# Reviewing an antibody Fv against a Desulfarculaceae glyoxalase

The binder covers a patch of this glyoxalase where a loop runs into a strand, with neighboring strands and a helix alongside. The surface mixes hydrophobic side chains with glutamates.

Target sequence, possibly a single domain: MELKLDHVHLRCQDLEAAVSYYQKMLGGEVVARIEARGMPLVRMKVGDVFLAFSPQRDDEPEPQSGLHWGTYELGFWVDDVQRAYEELKAKGAEFVIEPMELRPGVWAAFFLAPDGVKIEILHRD

Starting Fv: VH: QVQLVQSGAEVKKPGSSVKVSCKASGGNFSRKAMSWVRQAPGQGLEWMGGILSLFDFINYAQKFQGRVTITADESTSTAYMELSSLRSEDTAVYYCARADDPSRPPDFWGQGTLVTVSS VL: DIVMTQSPDSLAVSLGERATINCKSSQSLFTSLTNKNLLAWYQQKPGQPPKLLIYWASKRASGVPDRFSGSGSGTDFTLTISSLQAEDVAVYYCQQTRYGLSTFGQGTKVEIK

A model of the two together, with the target as the first chain:
Amino acid sequence: MELKLDHVHLRCQDLEAAVSYYQKMLGGEVVARIEARGMPLVRMKVGDVFLAFSPQRDDEPEPQSGLHWGTYELGFWVDDVQRAYEELKAKGAEFVIEPMELRPGVWAAFFLAPDGVKIEILHRD
Amino acid sequence: QVQLVQSGAEVKKPGSSVKVSCKASGGNFSRKAMSWVRQAPGQGLEWMGGILSLFDFINYAQKFQGRVTITADESTSTAYMELSSLRSEDTAVYYCARADDPSRPPDFWGQGTLVTVSS
Amino acid sequence: DIVMTQSPDSLAVSLGERATINCKSSQSLFTSLTNKNLLAWYQQKPGQPPKLLIYWASKRASGVPDRFSGSGSGTDFTLTISSLQAEDVAVYYCQQTRYGLSTFGQGTKVEIK
Repeated sequence: MELKLDHVHLRCQDLEAAVSYYQKMLGGEVVARIEARGMPLVRMKVGDVFLAFSPQRDDEPEPQSGLHWGTYELGFWVDDVQRAYEELKAKGAEFVIEPMELRPGVWAAFFLAPDGVKIEILHRD
Repeated sequence: QVQLVQSGAEVKKPGSSVKVSCKASGGNFSRKAMSWVRQAPGQGLEWMGGILSLFDFINYAQKFQGRVTITADESTSTAYMELSSLRSEDTAVYYCARADDPSRPPDFWGQGTLVTVSS
Repeated sequence: DIVMTQSPDSLAVSLGERATINCKSSQSLFTSLTNKNLLAWYQQKPGQPPKLLIYWASKRASGVPDRFSGSGSGTDFTLTISSLQAEDVAVYYCQQTRYGLSTFGQGTKVEIK
């Protein structure tokens, strides 16, 4: 069996705000805007994967904060963590952990995206 | 502005465990690195480990790996350090300390908690 | 673990004279990622928690008097008190924070001669 990750689906409190954020911060390219089950769905390419965005339904509860089991963060590999950090920070990214070496040959920084999504940018030698 | 208030002094027997609390005020609890440092009587400072709870970023000093557990309760803005299998050489003042992130030195310190381990 | 070694263990200095404390690390504390040396200095007086004096090897923390200065790079670092005052009697510690881990030096006791 050969598998490739195709997409990650994000539920959004404000669909267009989230889409705009990922276009601005991560250089996402919208590849489709469709309707699924009466609700808008946006498909975006970010590097080698797709993100799918759909709005919160009126009957959905607010996202809870804190640690939850399951998908915890999105990690993106970058050529240079310090330069990516500076670019993202200049665009308004809210870093919680600034660039640091996690161990020899591994660098990372961590920021928050809309709807409580945690993002790691990293580089491994 | 930022205040770290620790739980009171404890007297423990060898082989037991102790759990020290550190309540933070001033906001941003889950976004800041909280670490634990101890100091035995007449001795130097010894880093035990730390947590930045928003990103589940947890590290322990090798010496304490397996005996220390550091946790945080975001709803109460309280960090905890639990040390198990206590020995007399674990008698120390235990400090919590806060830094902007795990690579920064702490600039806010709690008042310290004396833990005495004696038979 | 990165081992931090201070010298001397104790130091007696006349009032108004220079006090110099050395700290050596077993591995480089310089990171080309941020061009910083991840070394800090603390002052601790009896019965008090430590107080941050210097971070990134040479930057004074807010409210720290100008007589305190830090220098050094890589594995060798120095804390200098240019003119020792009575309130400077304390134990001084260096600390490294590389890799999200930390170790302290053993401490240097500074006394008035």

Binder residues carry H: or L: for the heavy or light chain and are numbered sequentially along each; target residues have no prefix. All structures and effects on binding are computed, and none has been tested experimentally.

## Step 1: H:Asp101→Phe

H:Asp101, in CDR-H3, sits close to the like-charged Glu98. With phenylalanine in place, the binder is predicted to bind better. The ring lies against Val96, Ile97 and Glu98, and H:Phe55 gains Ile97, although H:Pro102 and H:Ser103 lose their packing with Met100. The gain probably comes from removing a repulsion while covering a hydrophobic loop. This becomes the working design.

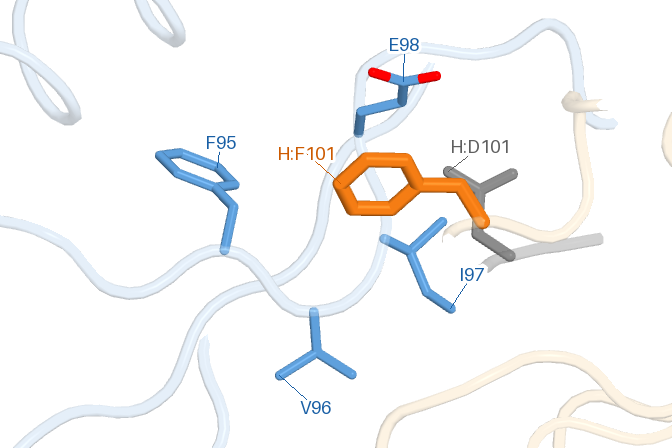
H:Asp101→Phe beside Val96, Ile97 and Glu98, with the old side chain gray, the new one orange and target residues blue. Each close-up shows one of several predicted models, with close polar atoms joined by dashes; some don't hold up in repeat predictions, and the text doesn't count them.

## Step 2: H:Arg31→Val, H:Pro102→Met, H:Ser103→Arg

H:Arg31 in CDR-H1 forms a salt bridge with Glu94 and touches Val96. In CDR-H3, H:Pro102 rests on Ile97 and H:Ser103 hydrogen-bonds to Glu98. The modeled mutant looks like a large step backward and is dropped. It has no reliable placement on the target; losing the salt bridge and the proline's rigidity could both contribute.

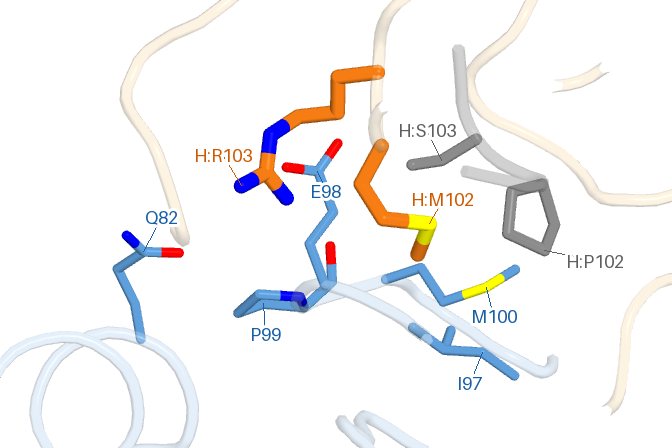
H:Pro102→Met and H:Ser103→Arg, overlaid on the earlier pose near Ile97, Glu98 and Met100.

## Step 3: H:Asp56→Val, H:Phe101→Tyr, H:Pro102→Glu

H:Asp56 in CDR-H2 touches Leu67, H:Phe101 covers Val96 through Glu98, and H:Pro102 meets Ile97. Predicted binding drops sharply, so the working design stays. The variant's position is uncertain, but the glutamate may restore repulsion near Glu98.

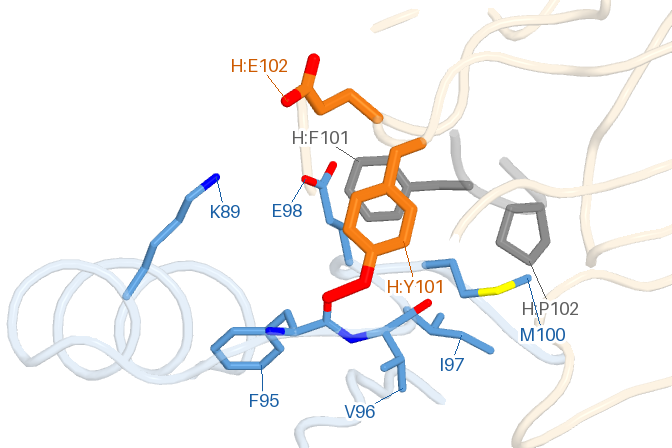
H:Phe101→Tyr and H:Pro102→Glu near Val96, Ile97, Glu98 and Met100.

## Step 4: H:Phe55→Arg, H:Pro102→Phe, L:Thr34→Tyr

H:Phe55 in CDR-H2 nestles among Val96, Ile97, Phe110, Leu112 and Lys118, with a backbone hydrogen bond to Tyr72. H:Pro102 contacts Ile97, while L:Thr34 in CDR-L1 grazes Gln82 and Pro99. Computed binding is much weaker, and the edits are discarded. No clear docking emerges; arginine plausibly suits neither the hydrophobic hollow nor its neighbor Lys118.

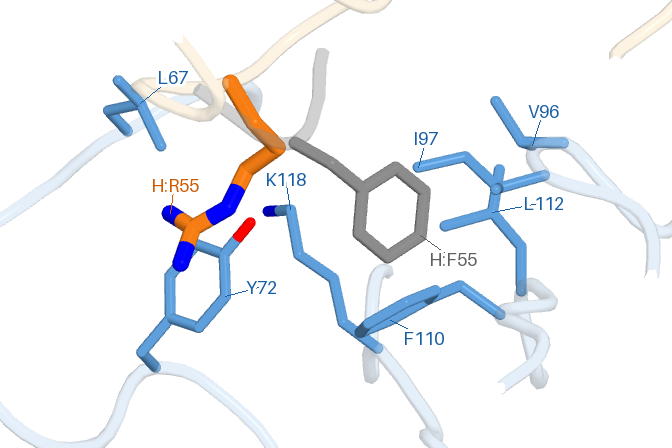
H:Phe55→Arg, overlaid on the earlier pose among Val96, Phe110, Leu112 and Lys118.

## Step 5: H:Phe57→Lys, H:Phe101→Arg, L:Thr31→Arg

H:Phe57 spans Ile97, Met100 and Leu102, H:Phe101 covers the Val96 loop, and L:Thr31 brushes Glu101 and Trp107. The variant is expected to be far less able to bind and is set aside. Its pose is unresolved. Despite the nearby glutamates, positive charge seems a poor trade for aromatic packing.

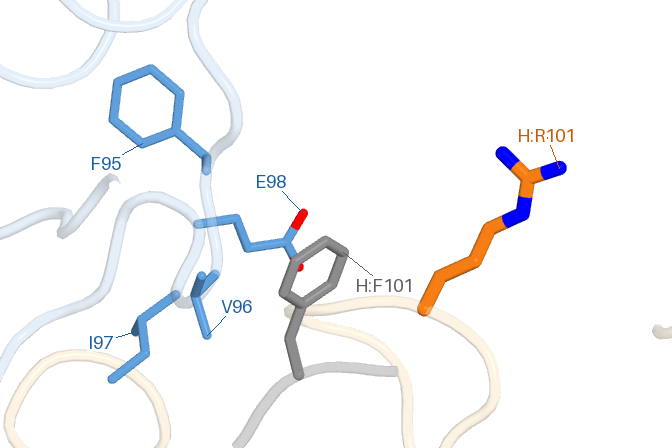
H:Phe101→Arg, overlaid on the earlier pose beside Val96, Ile97 and Glu98.

## Step 6: H:Arg31→Lys, H:Asp100→Ser, L:Leu33→Gln

H:Arg31 pairs with Glu94 and touches Val96, which H:Asp100 only skims. L:Leu33 in CDR-L1 lies against Gln82, Pro99, Met100 and Trp107. With these edits, the modeled binder plausibly binds better, and all three enter the working design.

H:Lys31 preserves the arginine's contacts, and H:Ser100 makes no lasting one. L:Gln33 keeps Trp107 and hydrogen-bonds to the backbone of Val81 in the helix, while L:Thr31 settles on Trp107 and L:Thr34 on Pro99. The new hydrogen bond and reduced negative charge may both help, but their effects cannot be separated.

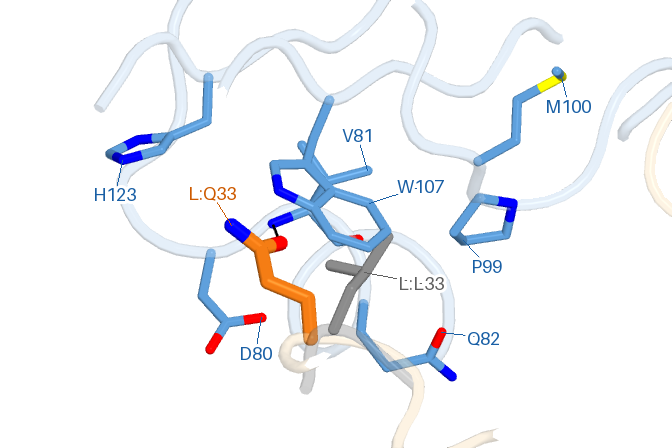
L:Leu33→Gln near Val81, Gln82, Pro99 and Trp107.

## Step 7: H:Leu54→Phe, L:Arg98→His, L:Tyr99→Ala

H:Leu54 contacts Val96 and Leu112. In CDR-L3, L:Arg98 forms a salt bridge with Glu101, and L:Tyr99 lies along Glu101 through Pro104. This mutant looks far worse in the prediction and is not kept. It cannot be placed reliably, perhaps because CDR-L3 gives up both a charge pair and a broad ring.

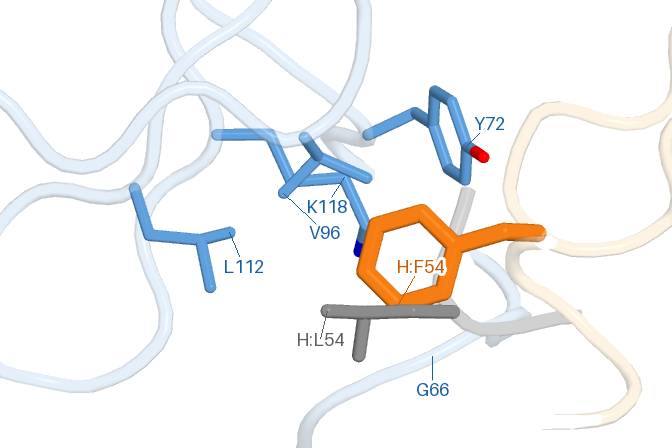
H:Leu54→Phe near Tyr72, Val96, Leu112 and Lys118.

## Step 8: H:Leu52→Phe, H:Ser103→Thr, L:Tyr99→Leu

H:Leu52 sits on Val96 and Ile97, H:Ser103 lightly touches Glu98 through Met100, and L:Tyr99 follows Glu101 through Pro104. Modeled binding falls steeply, leaving the working design unchanged. With the pose in doubt, crowding at H:52 and loss of the tyrosine's flat face are only candidate explanations.

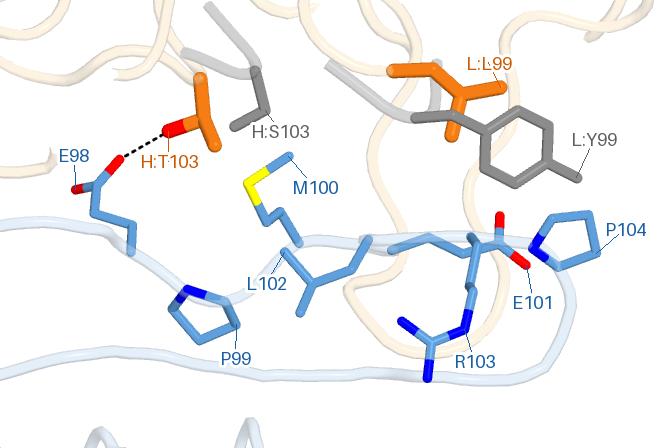
L:Tyr99→Leu and H:Ser103→Thr along the stretch from Glu98 to Pro104.

## Step 9: H:Lys31→Met, H:Phe55→Trp, L:Gln33→Tyr

H:Lys31 pairs with Glu94, H:Phe55 fills the hollow by Phe110, and L:Gln33 contacts Val81 and Trp107. Predicted binding is far weaker, and the variant is dropped. No dependable arrangement appears. Methionine cannot keep the salt bridge, and the larger rings may not fit.

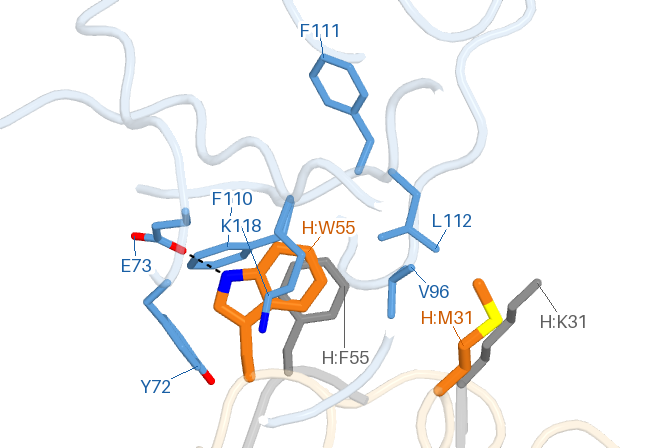
H:Phe55→Trp and H:Lys31→Met near Tyr72, Val96, Phe110 and Leu112.

## Step 10: H:Asp107→Glu

H:Asp107 in CDR-H3 has no persistent target contact. The variant is expected to bind about as well, and the working design keeps aspartate. Glutamate also stays clear of the target, which probably explains the lack of effect.

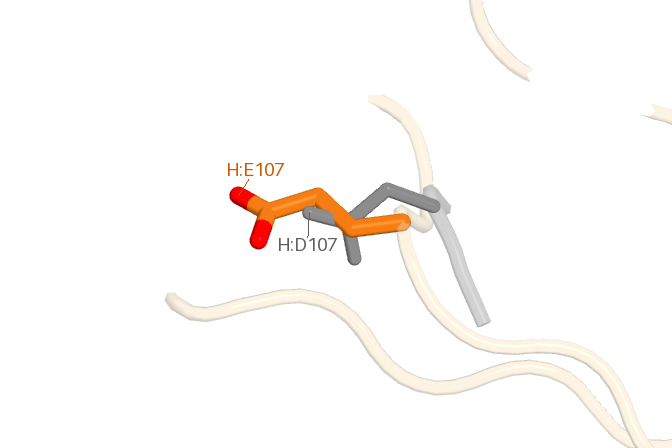
H:Asp107→Glu, with no target residue close enough to draw.

## Step 11: H:Phe55→Gly, H:Phe101→Gly, H:Ser103→Gly

The two phenylalanines both cover Val96 and Ile97, while H:Ser103 skims Glu98 through Met100. With glycines in place, the binder is predicted to bind much worse, so they are not retained. No stable placement is found, likely because the edits strip away hydrophobic packing and loosen the loops.

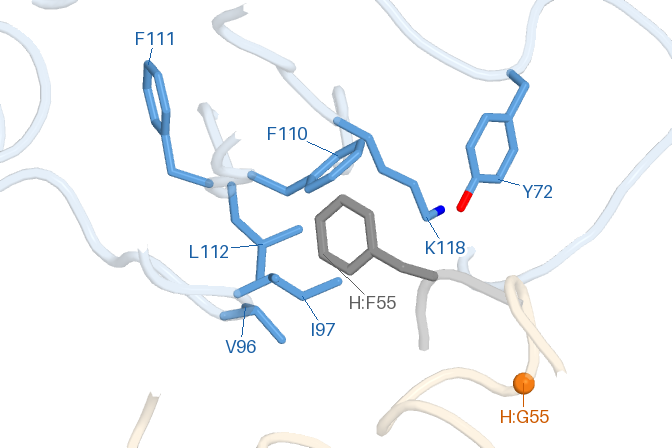
H:Phe55→Gly, overlaid on the earlier pose by Val96, Ile97, Phe110 and Leu112.

## Step 12: L:Thr31→Gly, L:Gln33→Trp, L:Tyr99→Ser

L:Thr31 and L:Gln33 touch Trp107, the glutamine also bonds to Val81, and L:Tyr99 covers Glu101 through Pro104. The computed result looks like a major setback, and the working design stands. The pose is again uncertain; disturbing both light-chain loops may remove too much support.

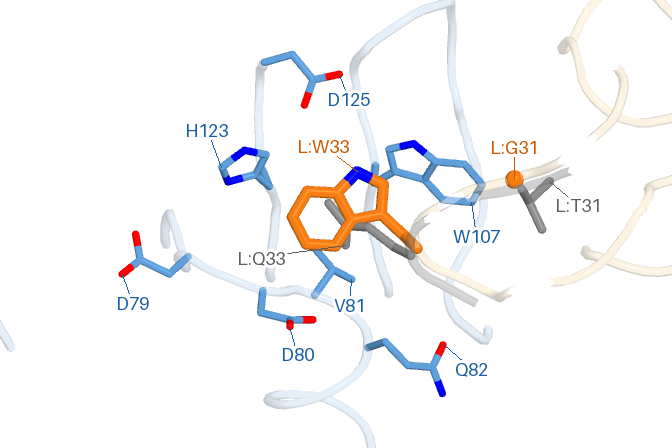
L:Gln33→Trp and L:Thr31→Gly near Val81, Gln82 and Trp107.

## Step 13: H:Ala33→Val, H:Met34→Ile, H:Ser103→Thr

H:Ala33 and H:Met34 in CDR-H1 make no regular target contact, and H:Ser103 just reaches Glu98 through Met100. Modeled binding rises, and all three edits carry forward.

H:Thr103 now packs against Met100, although L:Tyr99 loses Leu102. H:Val33 and H:Ile34 remain off the interface, so any effect of theirs is presumably indirect. Threonine's methyl group may help, but no variant isolates it. Its acceptability here suggests that the other edits drove the loss in step 8.

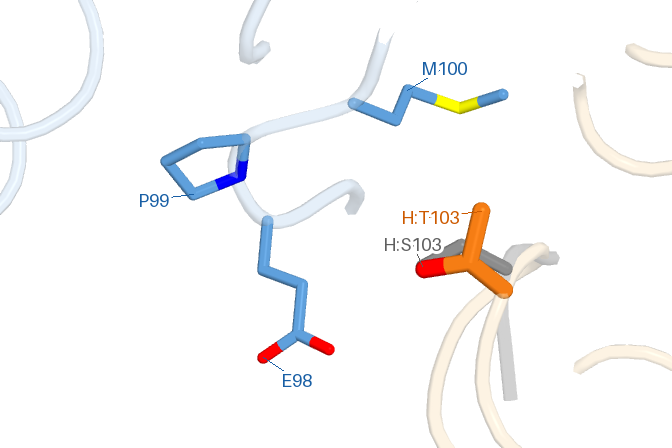
H:Ser103→Thr beside Glu98, Pro99 and Met100.

## Step 14: H:Phe57→Leu, H:Ser100→Asp, L:Tyr99→Gly

H:Phe57 spans Ile97, Met100 and Leu102, H:Ser100 grazes Val96, and L:Tyr99 contacts Glu101, Arg103 and Pro104. Predicted binding is weaker, and the edits are not adopted.

H:Leu57 scarcely reaches Ile97, L:Gly99 only brushes Met100 and Glu101, and H:Asp100 still grazes Val96. L:Gln33 loses its hydrogen bond and L:Thr34 its packing with Pro99. New contacts from H:Lys31 to Leu112 and H:Phe55 to Tyr72 apparently cannot offset the reduced coverage.

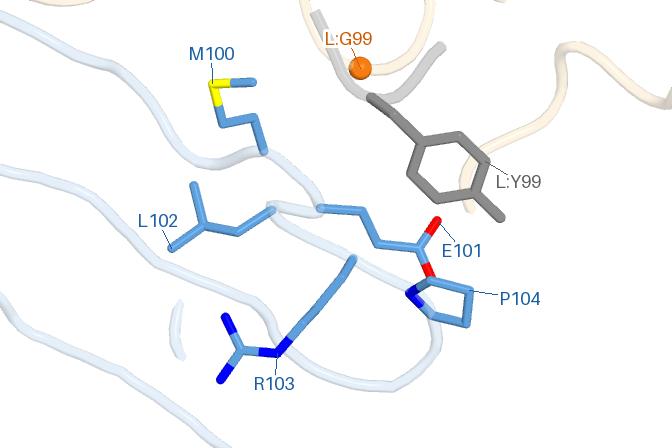
L:Tyr99→Gly along Met100 through Pro104.

## The resulting design

The best design combines steps 1, 6 and 13. It is predicted to bind far better than the start, with moderate confidence in its interface.

Its sequence: VH: QVQLVQSGAEVKKPGSSVKVSCKASGGNFSKKVISWVRQAPGQGLEWMGGILSLFDFINYAQKFQGRVTITADESTSTAYMELSSLRSEDTAVYYCARASFPTRPPDFWGQGTLVTVSS VL: DIVMTQSPDSLAVSLGERATINCKSSQSLFTSQTNKNLLAWYQQKPGQPPKLLIYWASKRASGVPDRFSGSGSGTDFTLTISSLQAEDVAVYYCQQTRYGLSTFGQGTKVEIK

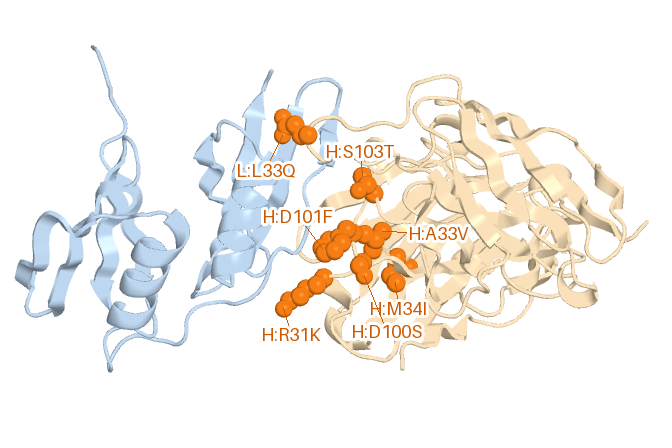
The final complex, with the target pale blue, the binder pale orange and side chains that differ from the start as orange spheres.

## What this target wants

The predictions favor hydrophobic cover over Val96, Ile97 and Met100. Phenylalanine suits H:55, H:57 and H:101, supported by H:Leu52, H:Pro102 and H:Thr103, with H:Leu54 against Leu112 and Lys118. Only H:Phe101 has a benefit shown in isolation.

Around this core, the favored design places positive side chains opposite glutamates: H:Lys31 with Glu94, H:Arg104 with Glu98 and L:Arg98 with Glu101. The light chain adds a tyrosine at L:99 along Glu101 through Pro104, a glutamine at L:33 bonding to Val81, and threonines at L:31 and L:34 against Trp107 and Pro99.

The models argue against an acid beside Glu98, charged or smaller replacements for the central rings, and extra bulk at H:52, H:54, H:55 or L:33. Every variant replacing H:Phe55, H:Pro102 or L:Tyr99 ranks lower, but each carries other edits, so these are cautions about combinations and do not settle any single position.